The surface covered by the binder lay along one face of a helical stretch of the target and the loop beside it. The helical part offered several glutamates, interrupted by small and nonpolar side chains, with an arginine near one end. The loop added backbone groups, a proline and a methionine. The target was a UspA domain-containing protein from Candidatus Melainabacteria bacterium, possibly one domain of a longer chain. Every effect reported here was read from a structure prediction model's scoring of the interface; the structures, too, were computed, and nothing was measured.

Target sequence: MKVLIAVEESECSRLALESVVKRHWPEGSQFRVISVVEPMPFYGAEIYSPHVINSIVEAEKEVSNRKRQLVKDDVELLKAAHSEDSVSGDVLSGDVRHCILDESKEWGADLIVLGSHARKGFSKLFLGSVAEGVAGNADCSVEIVKGKITH

Starting binder, a minibinder of 80 residues: HNFSPRIQTILRLLKKIAKNLVDALRSKGLDVSATVTLEDDDDDDDDDNVYQVIKAKGDPEAVRQVSNLLTVAFKRLMRR

Predicted starting complex, target first:
């Protein structure tokens, strides 16, 4: 069974990963952990000095480095629980929903696992736009692990 | 309050973007100044309660460009 886990730095994403770590899977199952970095959009030509561009690139690198560390740590947890040879990870750049869907198709995922937050102040739970879009457009089963938001 | 190393890094990057953008706009003859700070809720040290304060003045279009870029950069840098 091929399981794609999409992660971010959130409680519900951590719970989603933990559920995969603790669960029993069919023999020969494979796991792939991804996180997605959305690039900053272009702005008017007057702000494209080399110094402005370099400072934007530095900021994007900071975000990318945090995502790489997150994926590395999650991959190590899955390797310890399941098998070193069955786990891979990557950081992708682009639209979050499209990256998850494209990676699922290219890798041949049988299951996509992701977390979704419950919003404080609402009388009922809502799926995040990424979770809703992935569930509506995936060619495979999608598991959404919901977390509770506390003070 | 002392910000975490993560928030300190984010503030440093935001200040660098702000300085470089103001310098670029001034080099094109536009009157603009801006400062950026981060604030938090006085009740805890949770990074999730951090917000950006932008103080900018000068040419209205230059102020808009500075504010727009810093707003997007803050969102991306704080996003988990």
């Amino acid at each position: 069974m091929k399981v794609l886990i999409a992660v971010e730095e959130s409680e519900c994403s951590r719970l989603a990963l933990e559920s995969v770590v603790k669960r029993h899977w069919p023999e020969g199952s494979q796991f792939r952990v991804i996180s997605v970095v959305e690039p900053m959009p272009f702005y008017g030509a007057e702000i494209y000095s080399p110094h402005v561009i370099n400072s934007i690139v530095e900021a994007e690198k900071e975000v990318s480095n945090r995502k790489r560390q997150l994926v590395k740590d999650d991959v190590e947890l899955l390797k310890a629980a399941h098998s070193e040879d069955s786990v891979s990870g990557d950081v992708l750049s682009g639209d979050v929903r499209h990256c998850i869907l494209d990676e699922s198709k290219e890798w041949g995922a049988d299951l996509i696992v992701l977390g979704s937050h419950a919003r404080k102040g609402f009388s009922k739970l809502f799926l995040g736009s990424v979770a809703e879009g992935v569930a509506g457009n995936a060619d495979c089963s999608v598991e959404i692990v919901k977390g509770k938001i506390t003070h | 309050h002392n910000f975490s190393p993560r928030i300190q890094t984010i503030l440093r990057l935001l200040k660098k973007i702000a300085k470089n953008l103001v310098d670029a706009l001034r080099s094109k003859g536009l009157d603009v100044s801006a400062t950026v700070t981060l604030e938090d809720d006085d009740d805890d040290d949770d990074d999730d309660n951090v917000y950006q304060v932008i103080k900018a003045k000068g040419d209205p279009e230059a102020v808009r460009q500075v504010s727009n870029l810093l707003t997007v950069a803050f969102k991306r840098l704080m996003r988990r």

Two binder helices supplied nearly all of the modelled contacts. On the first, Arg12 and Lys16 formed salt bridges with the target's Glu58, Leu13 lay against target Glu58, Ala59 and Glu62, and Leu21 met target Ile47 and Val52. On the second, Leu77 rested on target Ala59, and its backbone hydrogen-bonded to target Arg66. Each candidate below was built on the parent, meaning the best design up to that point.

The first candidate carried Ile17Ala. Ile17, on the first helix, lay against the target's Ser55. The mutation was predicted to destabilize the complex severely, and the parent was kept. The model no longer placed Ala17 with any confidence. Alanine is much smaller than isoleucine, so lost nonpolar bulk was the likely cause.

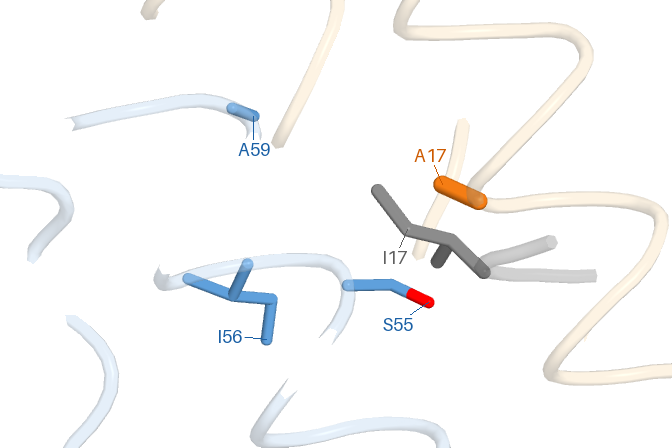
Close-up of Ile17Ala, with the old side chain in gray, the new one in orange and the target's residues, including Ser55, Ile56 and Ala59, in blue. In every panel, a dashed line is a polar contact in that particular model; a bond that most other predictions lack is treated as absent in the text.

Arg76Tyr was introduced next, on the second helix. Arg76 hydrogen-bonded to the backbone of the target's Glu38 and lay along Glu38 and Met40. The change was predicted to improve binding, and this candidate became the parent. Tyr76 kept the hydrogen bond to the Glu38 backbone and spread over target Pro39, Met40, Glu60 and Val63, while binder Leu21 lost its contact with target Ile47. The broad aromatic ring probably suited this partly nonpolar patch better than a charged chain.

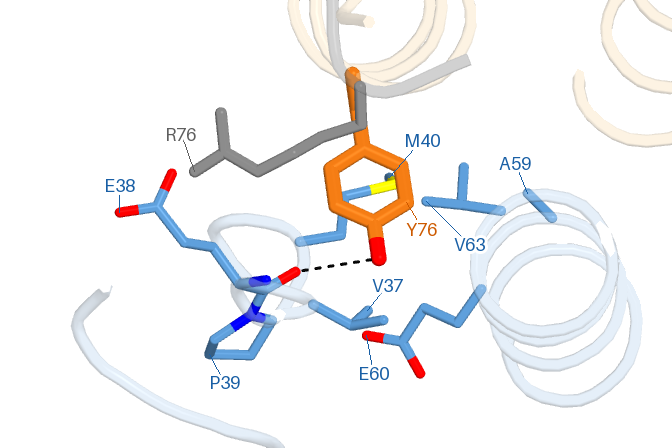
Close-up of Arg76Tyr beside the target's Glu38, Pro39, Met40, Glu60 and Val63.

Another candidate combined Leu13Arg/Ile17Tyr on the first helix. Leu13 rested on the target's Glu58 and Glu62, and Ile17 on Ser55. Together the mutations were predicted to impair binding severely, so the parent stood. Neither new side chain was placed with confidence. The pair replaced two aliphatic side chains with a charged one and a bulky aromatic one, which may have disrupted the packing, but the two effects could not be separated.

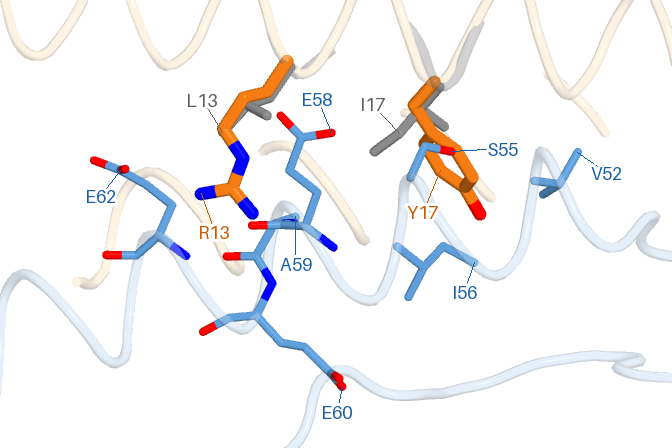
Close-up of Leu13Arg/Ile17Tyr, laid onto the pose of the earlier design, with the target's Ser55, Glu58, Ala59 and Glu62.

Ile10Thr/Val72Thr altered both helices. Ile10 made only marginal contact with the target's Arg66, and Val72 lay against Met40 and Pro41. The double mutation was predicted to stabilize the complex, and it was carried forward as the parent. Thr10 hydrogen-bonded to target Arg66, as did the backbone of binder Arg6. Thr72 kept only Pro41, and Arg80 lost a backbone hydrogen bond to target Lys67. A polar side chain facing Arg66 may have helped, although the separate contributions remained unknown.

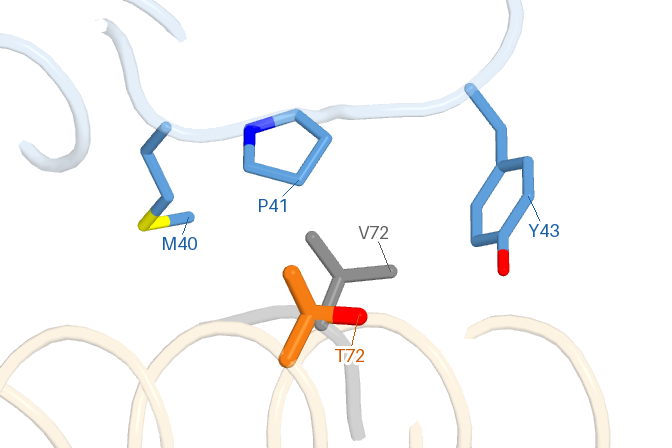
Close-up of Val72Thr with the target's Met40, Pro41 and Tyr43.

In the candidate with Lys28Thr, the mutation replaced a first-helix lysine that only grazed the target's Ile47. Binding was predicted to stay about the same, and the parent was retained. Thr28 made no lasting contact with the target. The old side chain had probably contributed little that could be lost.

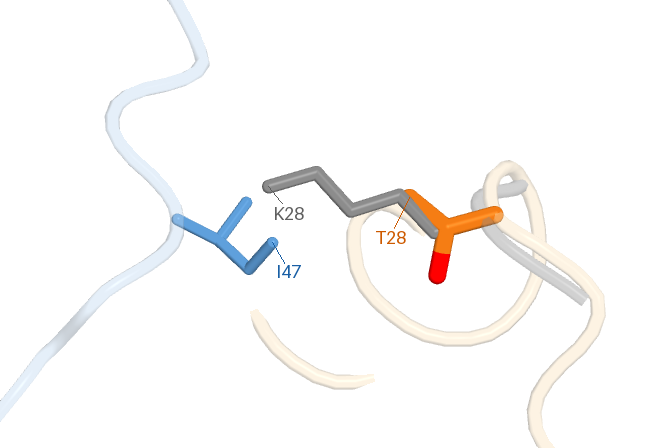
Close-up of Lys28Thr near the target's Ile47.

Ala24Leu/Ser33Asp paired a first-helix position with one in a binder strand. Ala24 sat at the margin of the target's Ser49 and Val52, whereas Ser33 had no lasting contact. No appreciable change in binding was predicted, and the parent remained in place. Leu24 now reached target Tyr48, Ser49 and Val52, while Asp33 still touched nothing on the target. The added contacts did not explain why no gain followed.

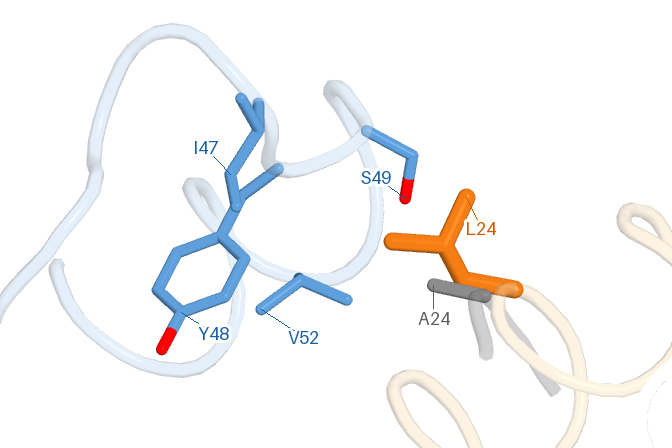
Close-up of Ala24Leu with the target's Ile47, Tyr48, Ser49 and Val52.

Two second-helix mutations came together in Leu69Ala/Ala73Lys. Leu69 lay against the target's Ile56, and Ala73 against Met40. This candidate was predicted to bind far more weakly, and the parent was not replaced. Ala69 had no lasting contact. Lys73 lay along target Met40 and Ile56 and hydrogen-bonded to the backbone of Pro41; Arg80 gained a hydrogen bond to the Glu9 backbone, but Leu77 lost Glu62. Lost nonpolar contact at position 69 or a poorly accommodated lysine at 73 could have been responsible.

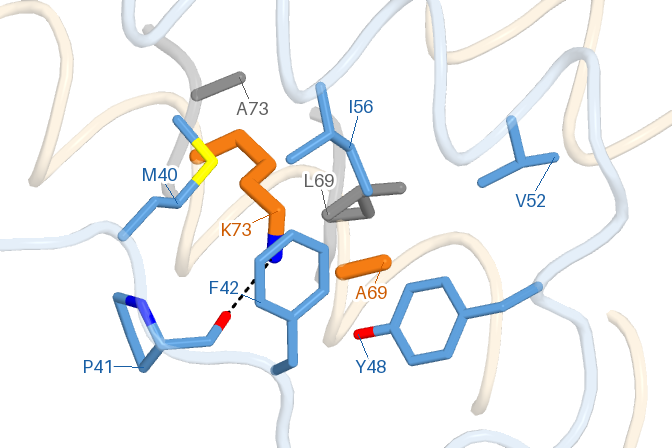
Close-up of Leu69Ala/Ala73Lys with the target's Met40, Pro41, Phe42 and Ile56.

Leu77Arg/Arg80Glu changed the end of the second helix and the loop after it. Leu77 rested on the target's Ala59 and Glu62, with its backbone hydrogen-bonded to Arg66, and Arg80 lay against Glu9. The pair was predicted to destabilize the complex severely, leaving the parent as it was. Neither replacement was placed with confidence. Arg77 would have put a positive charge near target Arg66, and Glu80 a negative one near target Glu9, so repulsion was a plausible cause, though not one assignable to either mutation.

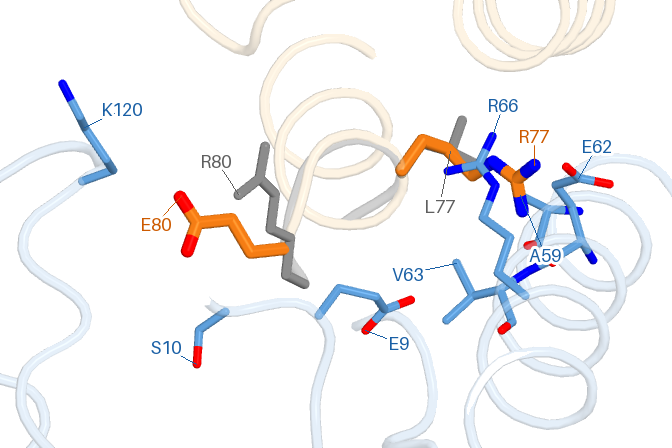
Close-up of Leu77Arg/Arg80Glu, laid onto the pose of the earlier design, with the target's Glu9, Ala59, Glu62 and Arg66.

Lys28Arg/Ser67Arg placed an arginine on each helix. Lys28 had only a slight contact with the target's Ile47, and Ser67 had none that lasted. Predicted binding was essentially unchanged, and the parent was kept. Arg28 skimmed target Glu46 and Arg67 stayed clear of the target, although the binder's Thr72 gained contact with Met40. Neither new charge found a firm partner, which probably explains the flat result.

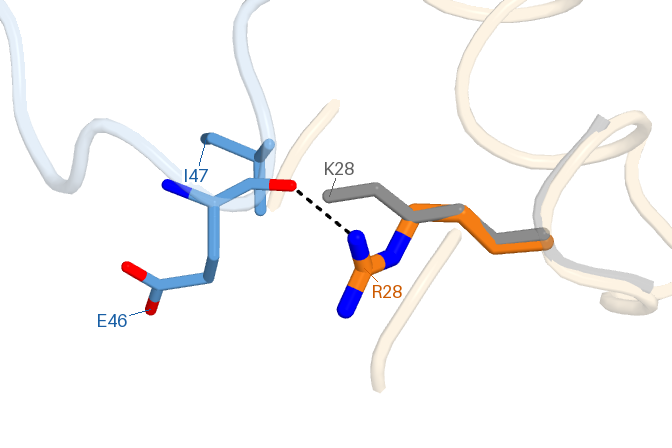
Close-up of Lys28Arg with the target's Glu46 and Ile47.

Asn20Ala tested a first-helix residue that hydrogen-bonded to the backbone of the target's His51 and lay against His51 and Val52. The mutation was predicted to have no clear effect on binding, and the parent was unchanged. Ala20 still rested on both target residues without the hydrogen bond. Lys28 formed a salt bridge with target Glu46, Arg80 met target Ser10, and Lys16 lost Ser55. The preserved packing may have been enough.

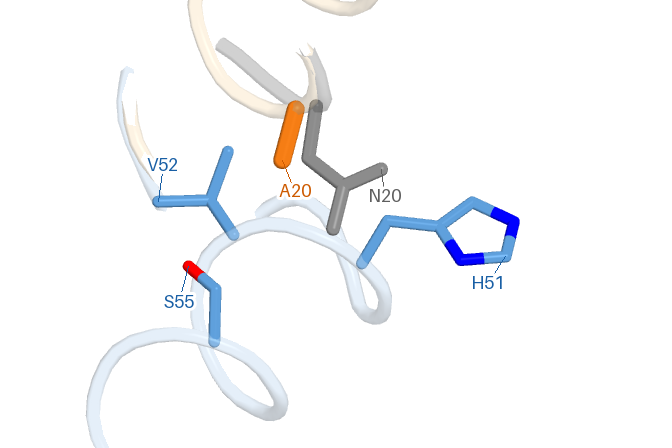
Close-up of Asn20Ala with the target's His51, Val52 and Ser55.

Thr9Gly/Tyr76Gln changed one residue on each helix. Thr9 lay against the target's Glu62; Tyr76 hydrogen-bonded to the Glu38 backbone and covered Pro39, Met40, Glu60 and Val63. Together they were predicted to impair binding severely, and the parent held. The binder shifted in its pose, Gly9 lost its contact, and Gln76 kept only Met40. Leu77 exchanged target Ala59 for Val63. Loss of the aromatic surface probably contributed, but Thr9Gly could not be excluded.

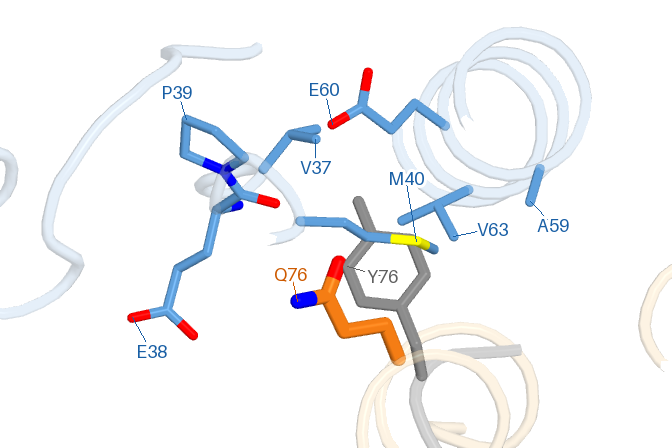
Close-up of Tyr76Gln with the target's Glu38, Pro39, Met40, Glu60 and Val63.

Tyr76Lys then altered that second-helix position alone, replacing the same tyrosine and its contacts. It was predicted to impair binding, a plain loss, and the parent was kept. Lys76 retained the hydrogen bond to the target's Glu38 backbone but otherwise lay only against Met40. Leu13 gained Ala59, Arg80 gained Ser10, and Leu77 again exchanged Ala59 for Val63. Since the hydrogen bond survived, the missing aromatic surface was the likelier reason.

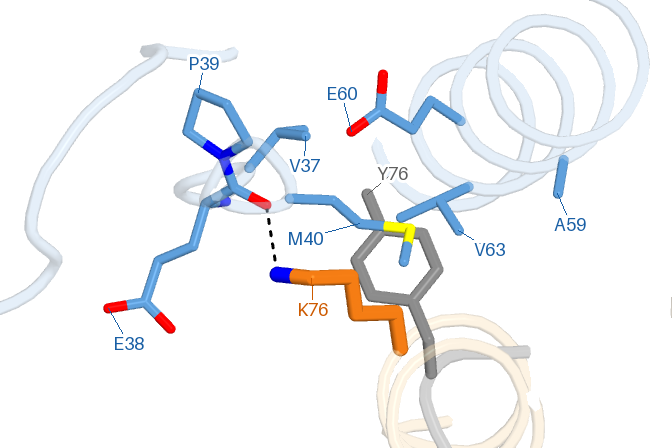
Close-up of Tyr76Lys with the target's Glu38, Pro39, Met40, Glu60 and Val63.

Thr10Ser/Ala24Val made two modest changes on the first helix. Thr10 hydrogen-bonded to the target's Arg66, and Ala24 lightly met Ser49 and Val52. The candidate was predicted to bind about as well as the parent, which was retained. Ser10 preserved the hydrogen bond to target Arg66, Val24 lay against Ser49, and Lys28 moved onto Glu46. Serine shares threonine's hydroxyl group, which probably made that exchange easy to tolerate.

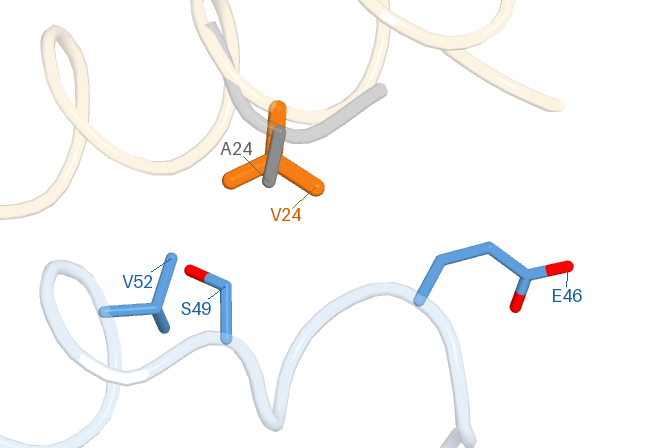
Close-up of Ala24Val with the target's Glu46, Ser49 and Val52.

Ser67Glu/Arg79Pro affected the second helix and the loop that follows it. Neither Ser67 nor Arg79 had a lasting contact with the target in the parent. The pair was predicted to improve binding, and this candidate became the new parent. Glu67 still had no lasting contact, and Pro79 only brushed target Glu9. The contacts did not account for the gain, nor was it clear which mutation supplied it.

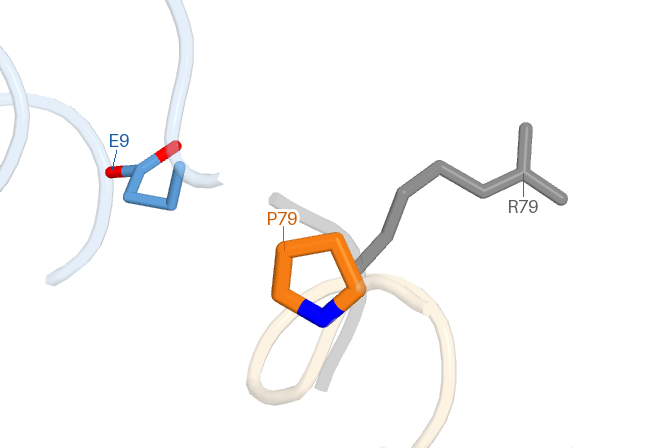
Close-up of Arg79Pro near the target's Glu9.

Arg80Ala shortened a loop side chain that had only marginal contact with the target's Glu9. Predicted binding did not change appreciably, and the parent stayed in place. Ala80 remained at the edge of Glu9. The arginine's charge was apparently not needed here.

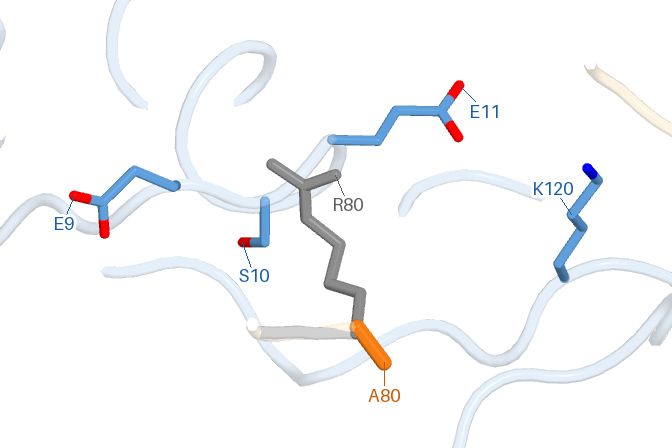
Close-up of Arg80Ala with the target's Glu9, Ser10, Glu11 and Lys120.

Arg80Lys retained the positive charge at the same loop position, where the arginine skirted the target's Glu9. Again, the predicted effect was negligible, and the parent was kept. Lys80 touched Glu9 and Ser10 only lightly, in keeping with a position that contributed little.

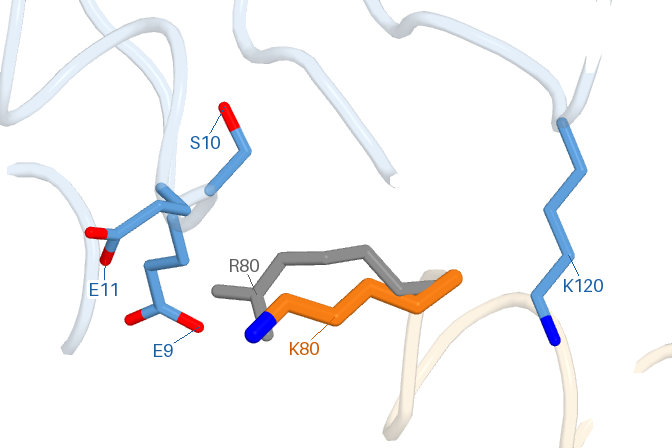
Close-up of Arg80Lys with the target's Glu9, Ser10, Glu11 and Lys120.

Leu69Lys revisited the second helix, where Leu69 had slight contacts with the target's Met40, Phe42, Val52 and Ile56. The mutation was predicted to leave binding nearly unchanged, and the parent was not displaced. Lys69 lay against target Phe42 and Ile47 and hydrogen-bonded to the Tyr43 backbone. Ile17 and Ala73 gained Phe42, and Lys28 hydrogen-bonded to the Glu46 backbone, while Leu77 lost Glu62. The long lysine chain may have replaced the contacts that leucine gave up.

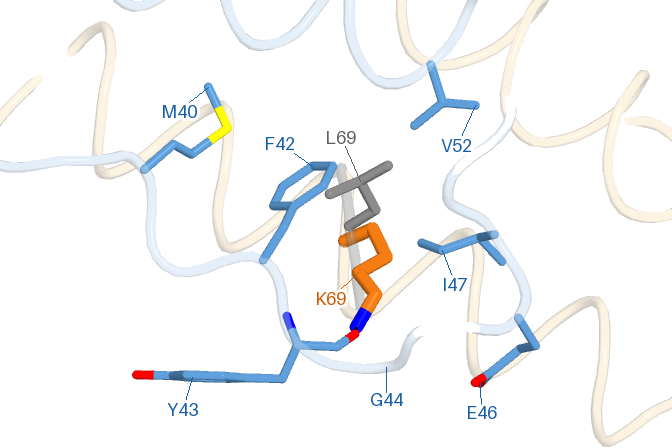
Close-up of Leu69Lys with the target's Met40, Phe42, Tyr43 and Ile47.

Ala18Gly/Ser33Thr changed a first-helix residue and a strand residue, neither in lasting contact with the target. Binding was predicted to be about the same, and the parent remained. Gly18 and Thr33 also stayed away from the target, so a small effect was unsurprising.

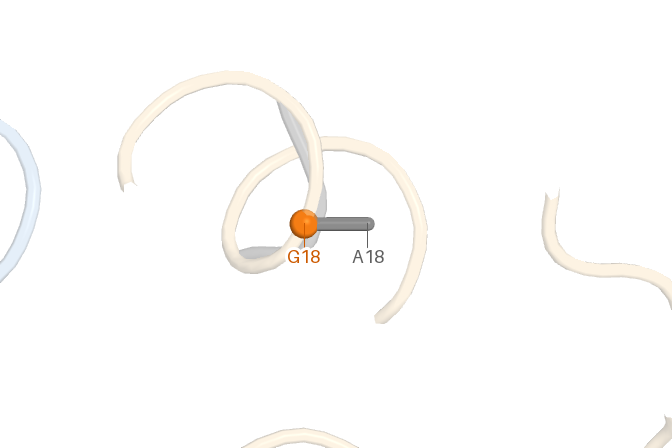
Close-up of Ala18Gly, with no target residue close enough to be drawn.

Arg6Ile/Asn20Lys altered two first-helix positions. Arg6 lay against the target's Arg66 despite their matching charges, and its backbone hydrogen-bonded to that residue; Asn20 hydrogen-bonded to the His51 backbone and rested on His51 and Val52. Together the mutations were predicted to make little difference, and the parent was kept. Ile6 retained the backbone hydrogen bond, and Lys20 kept the packing but not the side-chain hydrogen bond. These surviving contacts may explain the tolerance.

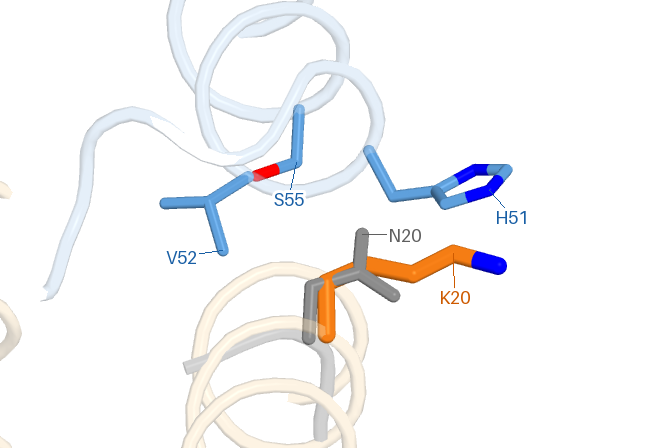
Close-up of Asn20Lys with the target's His51, Val52 and Ser55.

The parent left standing was the best design overall. It combined Arg76Tyr, Ile10Thr/Val72Thr and Ser67Glu/Arg79Pro, and was predicted to bind far better than the starting design.

Final binder: HNFSPRIQTTLRLLKKIAKNLVDALRSKGLDVSATVTLEDDDDDDDDDNVYQVIKAKGDPEAVRQVENLLTTAFKYLMPR

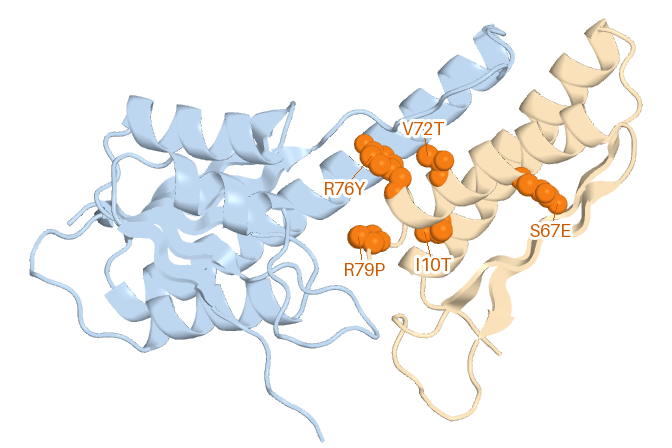
The whole final complex, with the target in pale blue, the binder in pale orange and the side chains that differ from the start as orange spheres.

For this target, the predictions favored a first helix with an aliphatic side chain at position 17, facing the target's Ser55. Alanine there was clearly unfavorable; tyrosine also appeared in a failed candidate, but only alongside Leu13Arg. Leucine at 13 and 77 fitted the modelled surface around target Glu58, Ala59 and Glu62, and the predictions advised against arginine at either position, with the caution that each was tested only within a pair. Arg12 and Lys16 offered positive charge to target Glu58, a sensible match that was never tested by mutation.

Position 76 gave the clearest lesson. Tyrosine was favored over arginine and lysine, apparently because an aromatic ring covered target Pro39, Met40, Glu60 and Val63 as well as reaching the Glu38 backbone. Glutamine also fared badly, though together with Thr9Gly. At position 10, a small hydroxyl-bearing side chain suited target Arg66, although the gain with threonine came alongside Val72Thr. The benefit of Ser67Glu/Arg79Pro was best treated as a joint, unexplained effect.

Other positions were more forgiving. Asn20 could lose its hydrogen bond without a clear predicted cost, and changes at 24, 28 and 80 generally mattered little, although Arg80Glu was tried only beside Leu77Arg. Position 69 accepted lysine, so the failure of Leu69Ala/Ala73Lys did not prove that leucine was essential there, and lysine at 73 remained a suspect. Overall, the predictions favored keeping well-fitted nonpolar and aromatic contacts at the center over adding charge or bulk at the edges.